Mutations in a minibinder against a protein-glutamate methylesterase

The target is a protein-glutamate methylesterase from the Cyanobacteriota/Melainabacteria group.

Target sequence: MSYKLIIIGSSLGGLSATKTLLAGLDDNCVIPIVLVQHREQKAESSMDNLLTNMIQRYTRRRIEEAEDKTPLKFNCIYLAPADYHLLIERECIALSADEPVTYARPSIDVAFDSAARTYGSSVICVVLTGASRDGADGAASVEARGGLVIIQDPLTAEKDTLPRSAVSATKHARVMHLDEIGPFVSNIVREGGASNATRATG

Starting binder sequence: MDPEIQRFLSLAVADLGPGDGEEPTDEQREIMFDFAVTYFEQKGLSPDAARAEAREAVREMVRLIREYIAQ

Here is the predicted structure of the unmutated complex.
Amino acid sequence: MSYKLIIIGSSLGGLSATKTLLAGLDDNCVIPIVLVQHREQKAESSMDNLLTNMIQRYTRRRIEEAEDKTPLKFNCIYLAPADYHLLIERECIALSADEPVTYARPSIDVAFDSAARTYGSSVICVVLTGASRDGADGAASVEARGGLVIIQDPLTAEKDTLPRSAVSATKHARVMHLDEIGPFVSNIVREGGASNATRATG
Amino acid sequence: MDPEIQRFLSLAVADLGPGDGEEPTDEQREIMFDFAVTYFEQKGLSPDAARAEAREAVREMVRLIREYIAQ
Repeated sequence: MSYKLIIIGSSLGGLSATKTLLAGLDDNCVIPIVLVQHREQKAESSMDNLLTNMIQRYTRRRIEEAEDKTPLKFNCIYLAPADYHLLIERECIALSADEPVTYARPSIDVAFDSAARTYGSSVICVVLTGASRDGADGAASVEARGGLVIIQDPLTAEKDTLPRSAVSATKHARVMHLDEIGPFVSNIVREGGASNATRATG
Repeated sequence: MDPEIQRFLSLAVADLGPGDGEEPTDEQREIMFDFAVTYFEQKGLSPDAARAEAREAVREMVRLIREYIAQ
């Protein structure tokens, strides 16, 4: 069991939750991370890279805002840009300017579903705090394709609508206290990588 | 408070802060502070000056939110 992608979905309270998650990740957890945080439209050009520069304060991994055809590289975090849907393709990111899904661009459901379809059982999907259910159906898609779904315990979430919806939409997702998610992900990536790394060298 | 940072914090509260009718939590205030520090550092302020400006910006934004809630 070898994981190739971590994809994280959040909205209200999501940056605080992401800060905690990143602080708990082992520096040796090097698989690509895609962060789908609900955002308002980019109205202020003087704010270029402000969000990525702020998140960069929480991690030694290189963080960048995704562009169309951005390659998925080890030890990198990719932030979904405002006003586009982020799609996971084989070894890269695609951006779509198609119509909003209900009330969100980027939509967490769209991103999770594309990750599930492209990477299947190699996906770790993390559902954090959020004020709407966008992400719950995508989490179910990841689970249905054999990926691992981790849901922030609704009791630790600033807004529990998304976590509760994701619990309801999935059957075997792991519900975890926010503080435990980073260490848990680091451990399973290390253990899965160790098993598959011995095969990869052969 | 710089009108540009006030507009910025208003947008950040809409995306990253409390829902309507709620006061910011301590954790939300920390995120607002980190945003403001990052903003002022990008404008060229030293780390100490950026933190000082960020404290004032966040304090004023919280005051405006409380004033809005009280109505």

Nothing here is measured; all structures and effects on binding are computed predictions.

For the binder mutation L11I, the predicted outcome is essentially no change in affinity. This helix 1 side chain stays hydrophobic and only moves its branch point. Neither version docks reliably enough for contacts to be compared, and the starting design remains the parent.

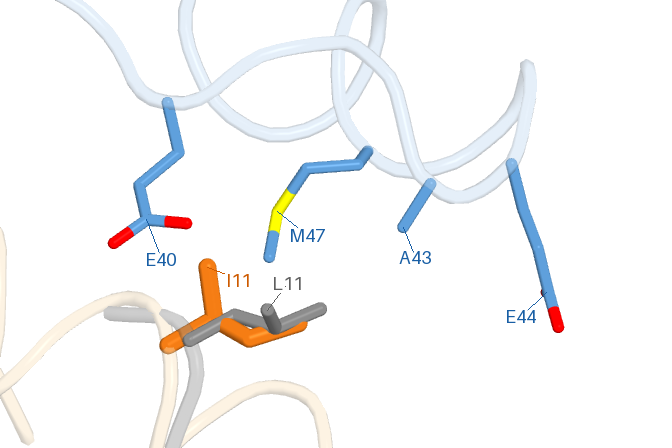
L11I, with the old side chain in gray, the new one in orange and target residues E40, A43, E44 and M47 in blue. These views use one predicted model apiece and draw its polar contacts as dashes; only those that persist from model to model count as bonds in the text.

The E30W mutant is predicted to bind less strongly than the parent. A bulky indole replaces a carboxylate on helix 2, but with no dependable pose for either design, contacts cannot explain the loss. E30 stays.

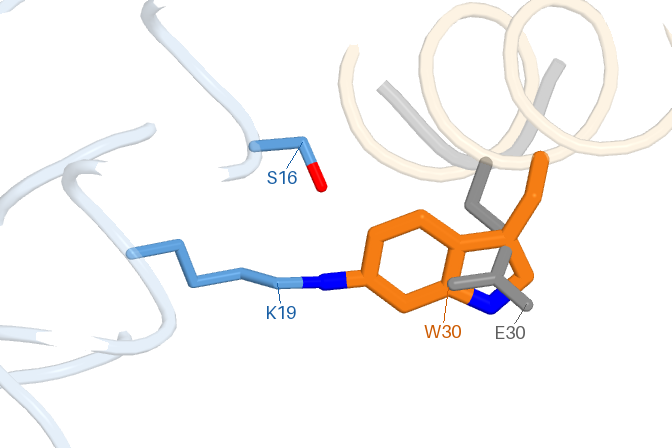
E30W, with target residues S16 and K19.

The affinity of the T38R mutant is estimated to be lower than the parent's. A long, positive side chain may fit this helix 2 site less well than compact threonine, although both placements are uncertain. T38 is retained.

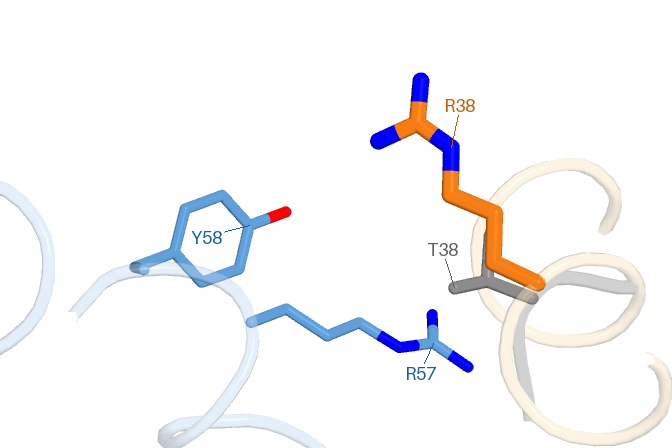
T38R, with target residues R57 and Y58 and the old binder laid onto the new pose.

With E27N, the binder is expected to grip the target better. Where the glutamate had no defined partners, the asparagine on helix 2 lightly brushes target S16 and E158. Removing a negative charge near E158 plausibly relieves repulsion. This mutant becomes the parent.

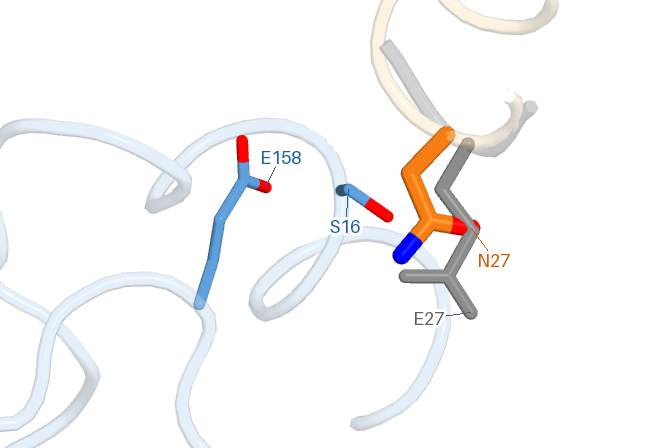
E27N, with target residues S16 and E158.

Bearing A12F, the binder is modelled to bind more strongly. Alanine on helix 1 makes no lasting contact, whereas phenylalanine rests against target L15 and M47, apparently reaching a hydrophobic surface that a methyl group cannot. Binder R7 also gains a salt bridge to target E44, and binder F8 meets target L50. The mutation is carried forward.

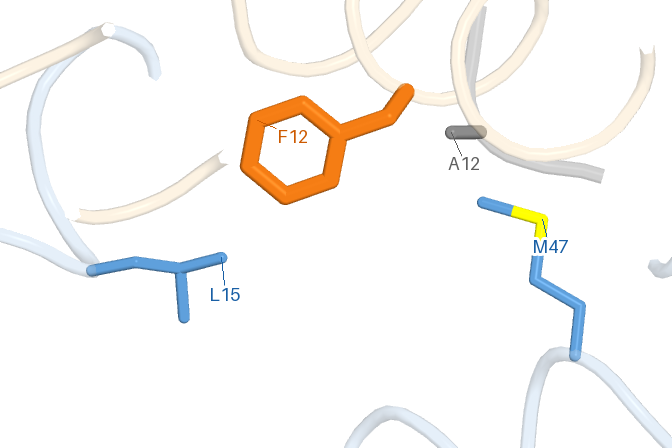
A12F, with target residues L15 and M47.

After Q42S, predicted binding is much as before. Glutamine on helix 2 hydrogen-bonds to target N53, while the shorter serine only grazes target L50. That hydrogen bond thus seems dispensable, but serine offers no gain and Q42 stays.

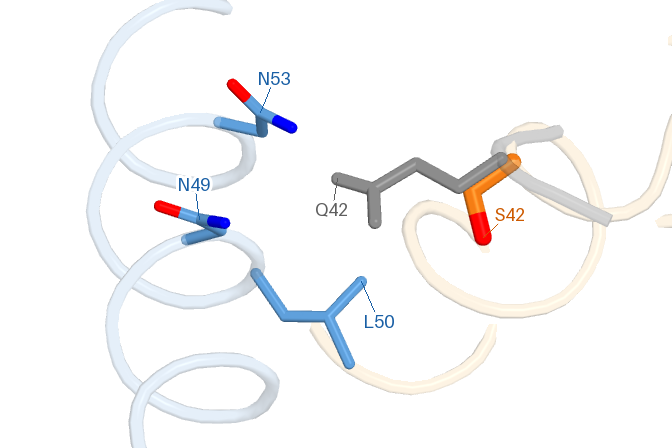
Q42S, with target residues N49, L50 and N53.

For G17F, the prediction is little change in affinity. In this binder loop, the ring merely skims target L12, as glycine does. Elsewhere, binder E4 gains a hydrogen bond to target S46 and binder P18 settles against target L12, while binder L11 and F35 lose their packing with target M47. These changes may cancel, and the parent is kept.

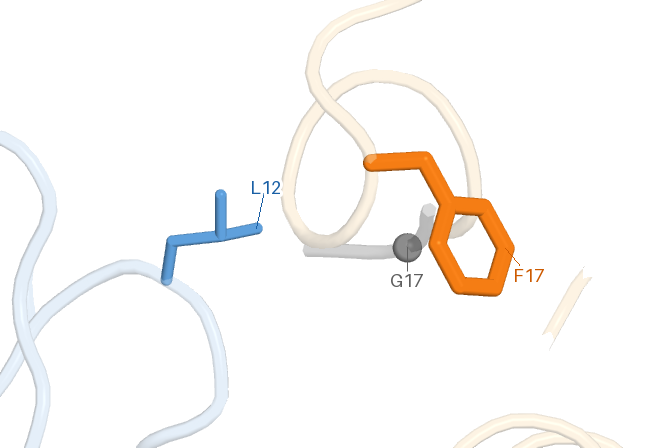
G17F, with target residue L12.

The E30Y mutant is computed to bind far less strongly than the parent. E30 on helix 2 forms a salt bridge with target K19, which neutral tyrosine cannot reproduce, and the mutant has no reliable placement. The charge pair appears important, in keeping with the earlier loss from tryptophan, and glutamate is retained.

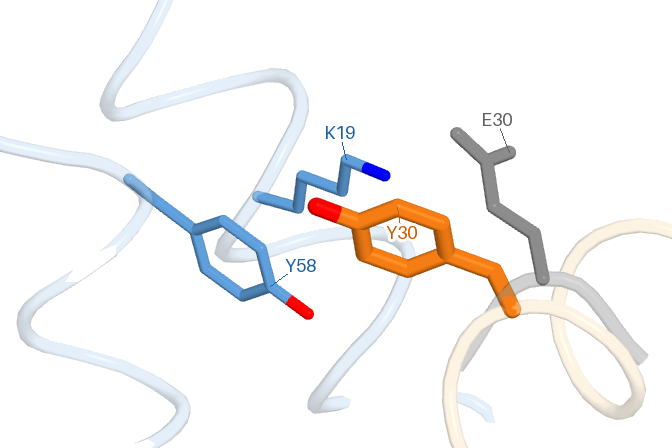
E30Y, with target residues K19 and Y58 and the mutant laid onto the parent's pose.

The Y39D mutant's affinity is estimated to be far below the parent's. Tyrosine on helix 2 lies against target L50; with aspartate, the docking becomes uncertain. A small, charged group is probably a poor cover for leucine, being costly to strip of water. Y39 stays.

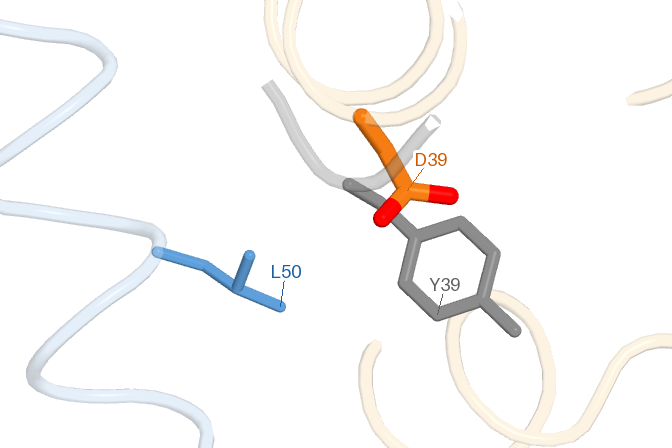
Y39D, with target residue L50.

With T38L, the binder is predicted to grip the target far worse. Threonine on helix 2 nestles among target L50, N53 and M54, while the mutant finds no settled pose. Since arginine also loses here, the site may need a compact side chain more than added hydrophobic surface. The mutation is dropped.

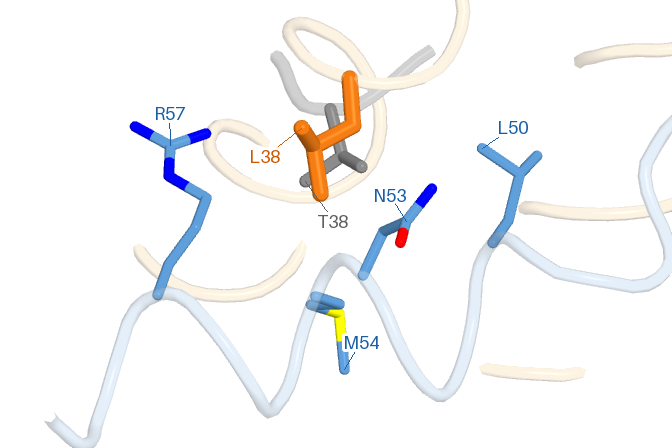
T38L, with target residues L50, N53, M54 and R57.

Bearing F35H, the binder is expected to bind much less strongly. Phenylalanine on helix 2 presses against target M47, L50 and M54, and histidine leaves the complex poorly defined. Although also aromatic, histidine is smaller and more polar, which likely suits this nonpolar patch badly. F35 is kept.

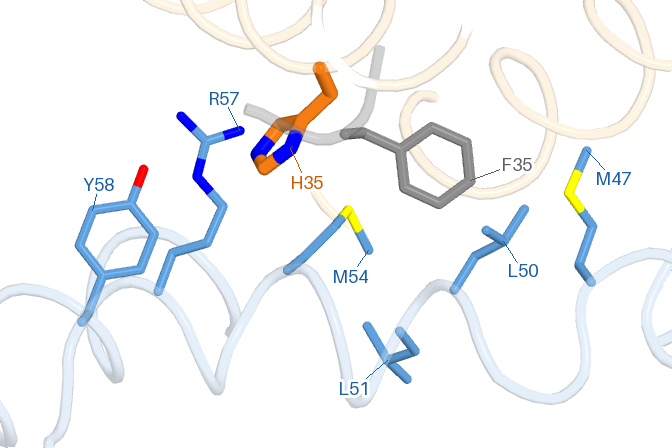
F35H, with target residues including M47, L50, L51 and M54.

After E30L, the binder is modelled to bind far more loosely. The salt bridge to target K19 is forfeited, and no dependable pose remains. Aromatic and aliphatic replacements alike lose to glutamate, suggesting that its charge is what counts. The parent is unchanged.

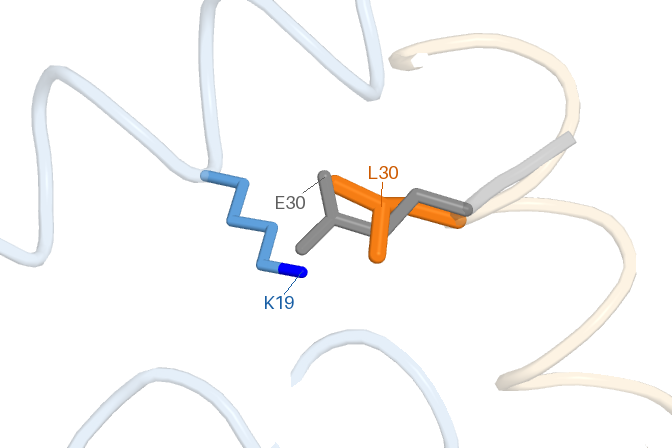
E30L, with target residue K19 and the mutant laid onto the parent's pose.

For I31M, the predicted outcome is a gain of affinity. Isoleucine on helix 2 contacts target L15, S16 and M54. Methionine keeps L15 and S16, and binder N27 now packs against target S16 as well. The flexible, unbranched chain may let the helix seat more comfortably, despite giving up M54. This mutant is the new parent.

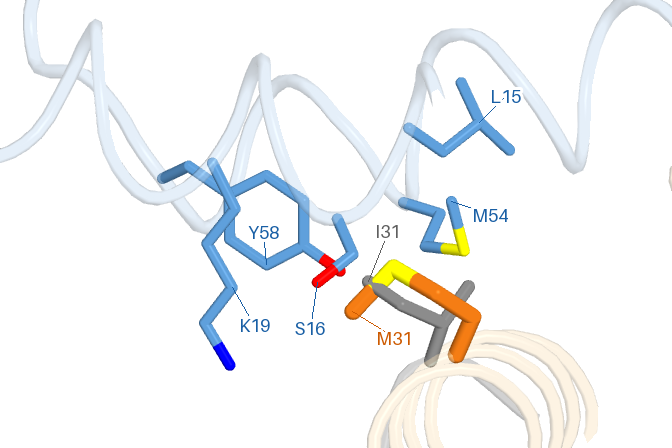
I31M, with target residues L15, S16, K19, M54 and Y58.

The L11W mutant is predicted to bind about as strongly as the parent. Leucine on helix 1 only brushes target M47, whereas tryptophan lies against target A43 and M47. However, binder N27 loses a hydrogen bond to target E158, and binder F35 loses its packing with M47. The local gain seems to be offset elsewhere, and L11 stays.

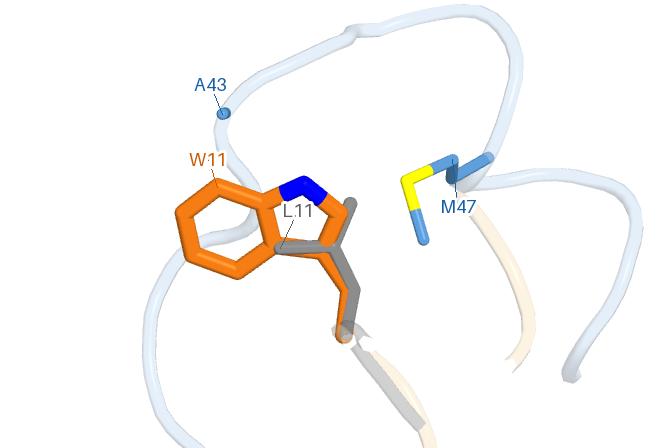
L11W, with target residues A43 and M47.

The F8L mutant's affinity is estimated to be higher than the parent's. Phenylalanine on helix 1 contacts target M47 and L50, and leucine shifts to S46 and M47. Further along, binder A14 meets target Q41 and binder L16 meets target L51, while binder D15 trades packing against target E40 for a hydrogen bond between their backbones. The smaller side chain perhaps lets more of the helix approach the target. F8L is carried forward.

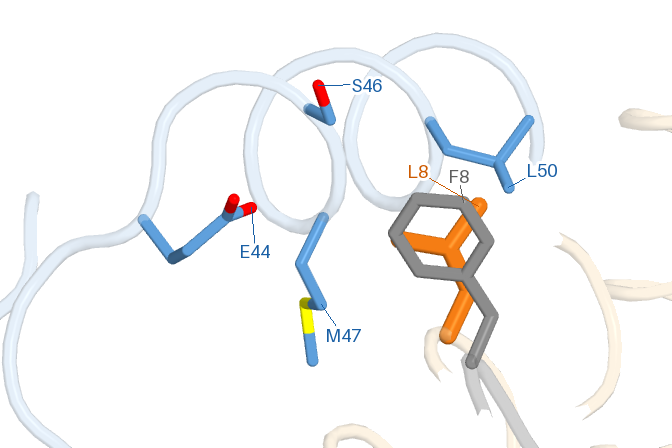
F8L, with target residues E44, S46, M47 and L50.

With M31F, the binder's computed grip is far worse. The ring on helix 2 keeps methionine's contacts with target L15 and S16 and adds K19, M54 and Y58, so contacts alone do not explain the loss. A rigid ring may crowd a site where the target's K19 also pairs with binder E30. M31 is retained.

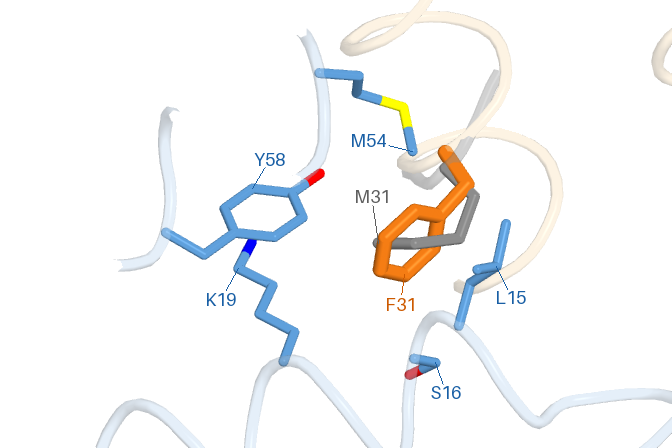
M31F, with target residues L15, S16, K19, M54 and Y58.

Bearing Q42E, the binder is predicted to bind far less strongly. Glutamine on helix 2 rests on target N53 and hydrogen-bonds to it, while the mutant cannot be placed with confidence. Because serine is tolerated in an earlier parent without that bond, the new negative charge is the likelier cause. Q42 stays.

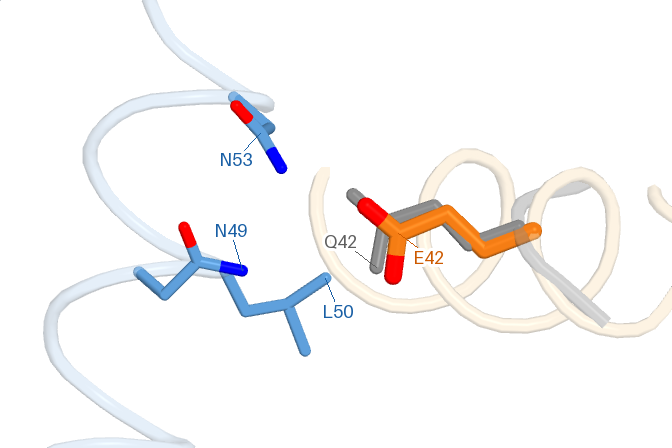
Q42E, with target residues N49, L50 and N53 and the mutant laid onto the parent's pose.

The best design overall is F8L+A12F+E27N+I31M. It is predicted to bind far better than the starting design, through a confidently modelled interface.

Final binder sequence: MDPEIQRLLSLFVADLGPGDGEEPTDNQREMMFDFAVTYFEQKGLSPDAARAEAREAVREMVRLIREYIAQ

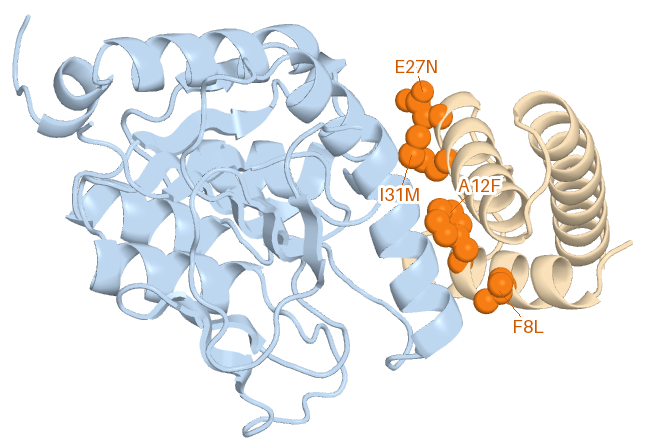
The final complex, with the target in pale blue, the binder in pale orange and the side chains of F8L+A12F+E27N+I31M as orange spheres.

The predictions favor a binder that covers the target's hydrophobic L15, M47, L50, L51 and M54 with side chains of fitting size. On binder helix 1, this means phenylalanine at 12 and the smaller leucine at 8, supported by L16. On helix 2, it means flexible methionine at 31, a nonpolar ring at 35, compact threonine at 38 and tyrosine at 39.

Around that patch, the predictions favor matched polar groups, above all glutamate at binder position 30 for target K19, neutral asparagine at 27 beside target E158, and an uncharged residue at 42 near target N53. The final model also has salt bridges from binder R7, D15, E22, D34 and E41 to target E44, R39, K159, K19 and R57, respectively, though no mutant tests them directly.

The changes to avoid in the binder, as modelled, are removing the charge at 30, putting histidine at 35 or an acid at 39 or 42, enlarging 38, and placing a ring at 31. Extra aromatic bulk at 11 or 17 brings no predicted benefit, so a new contact is best judged together with its effect on the rest of the interface.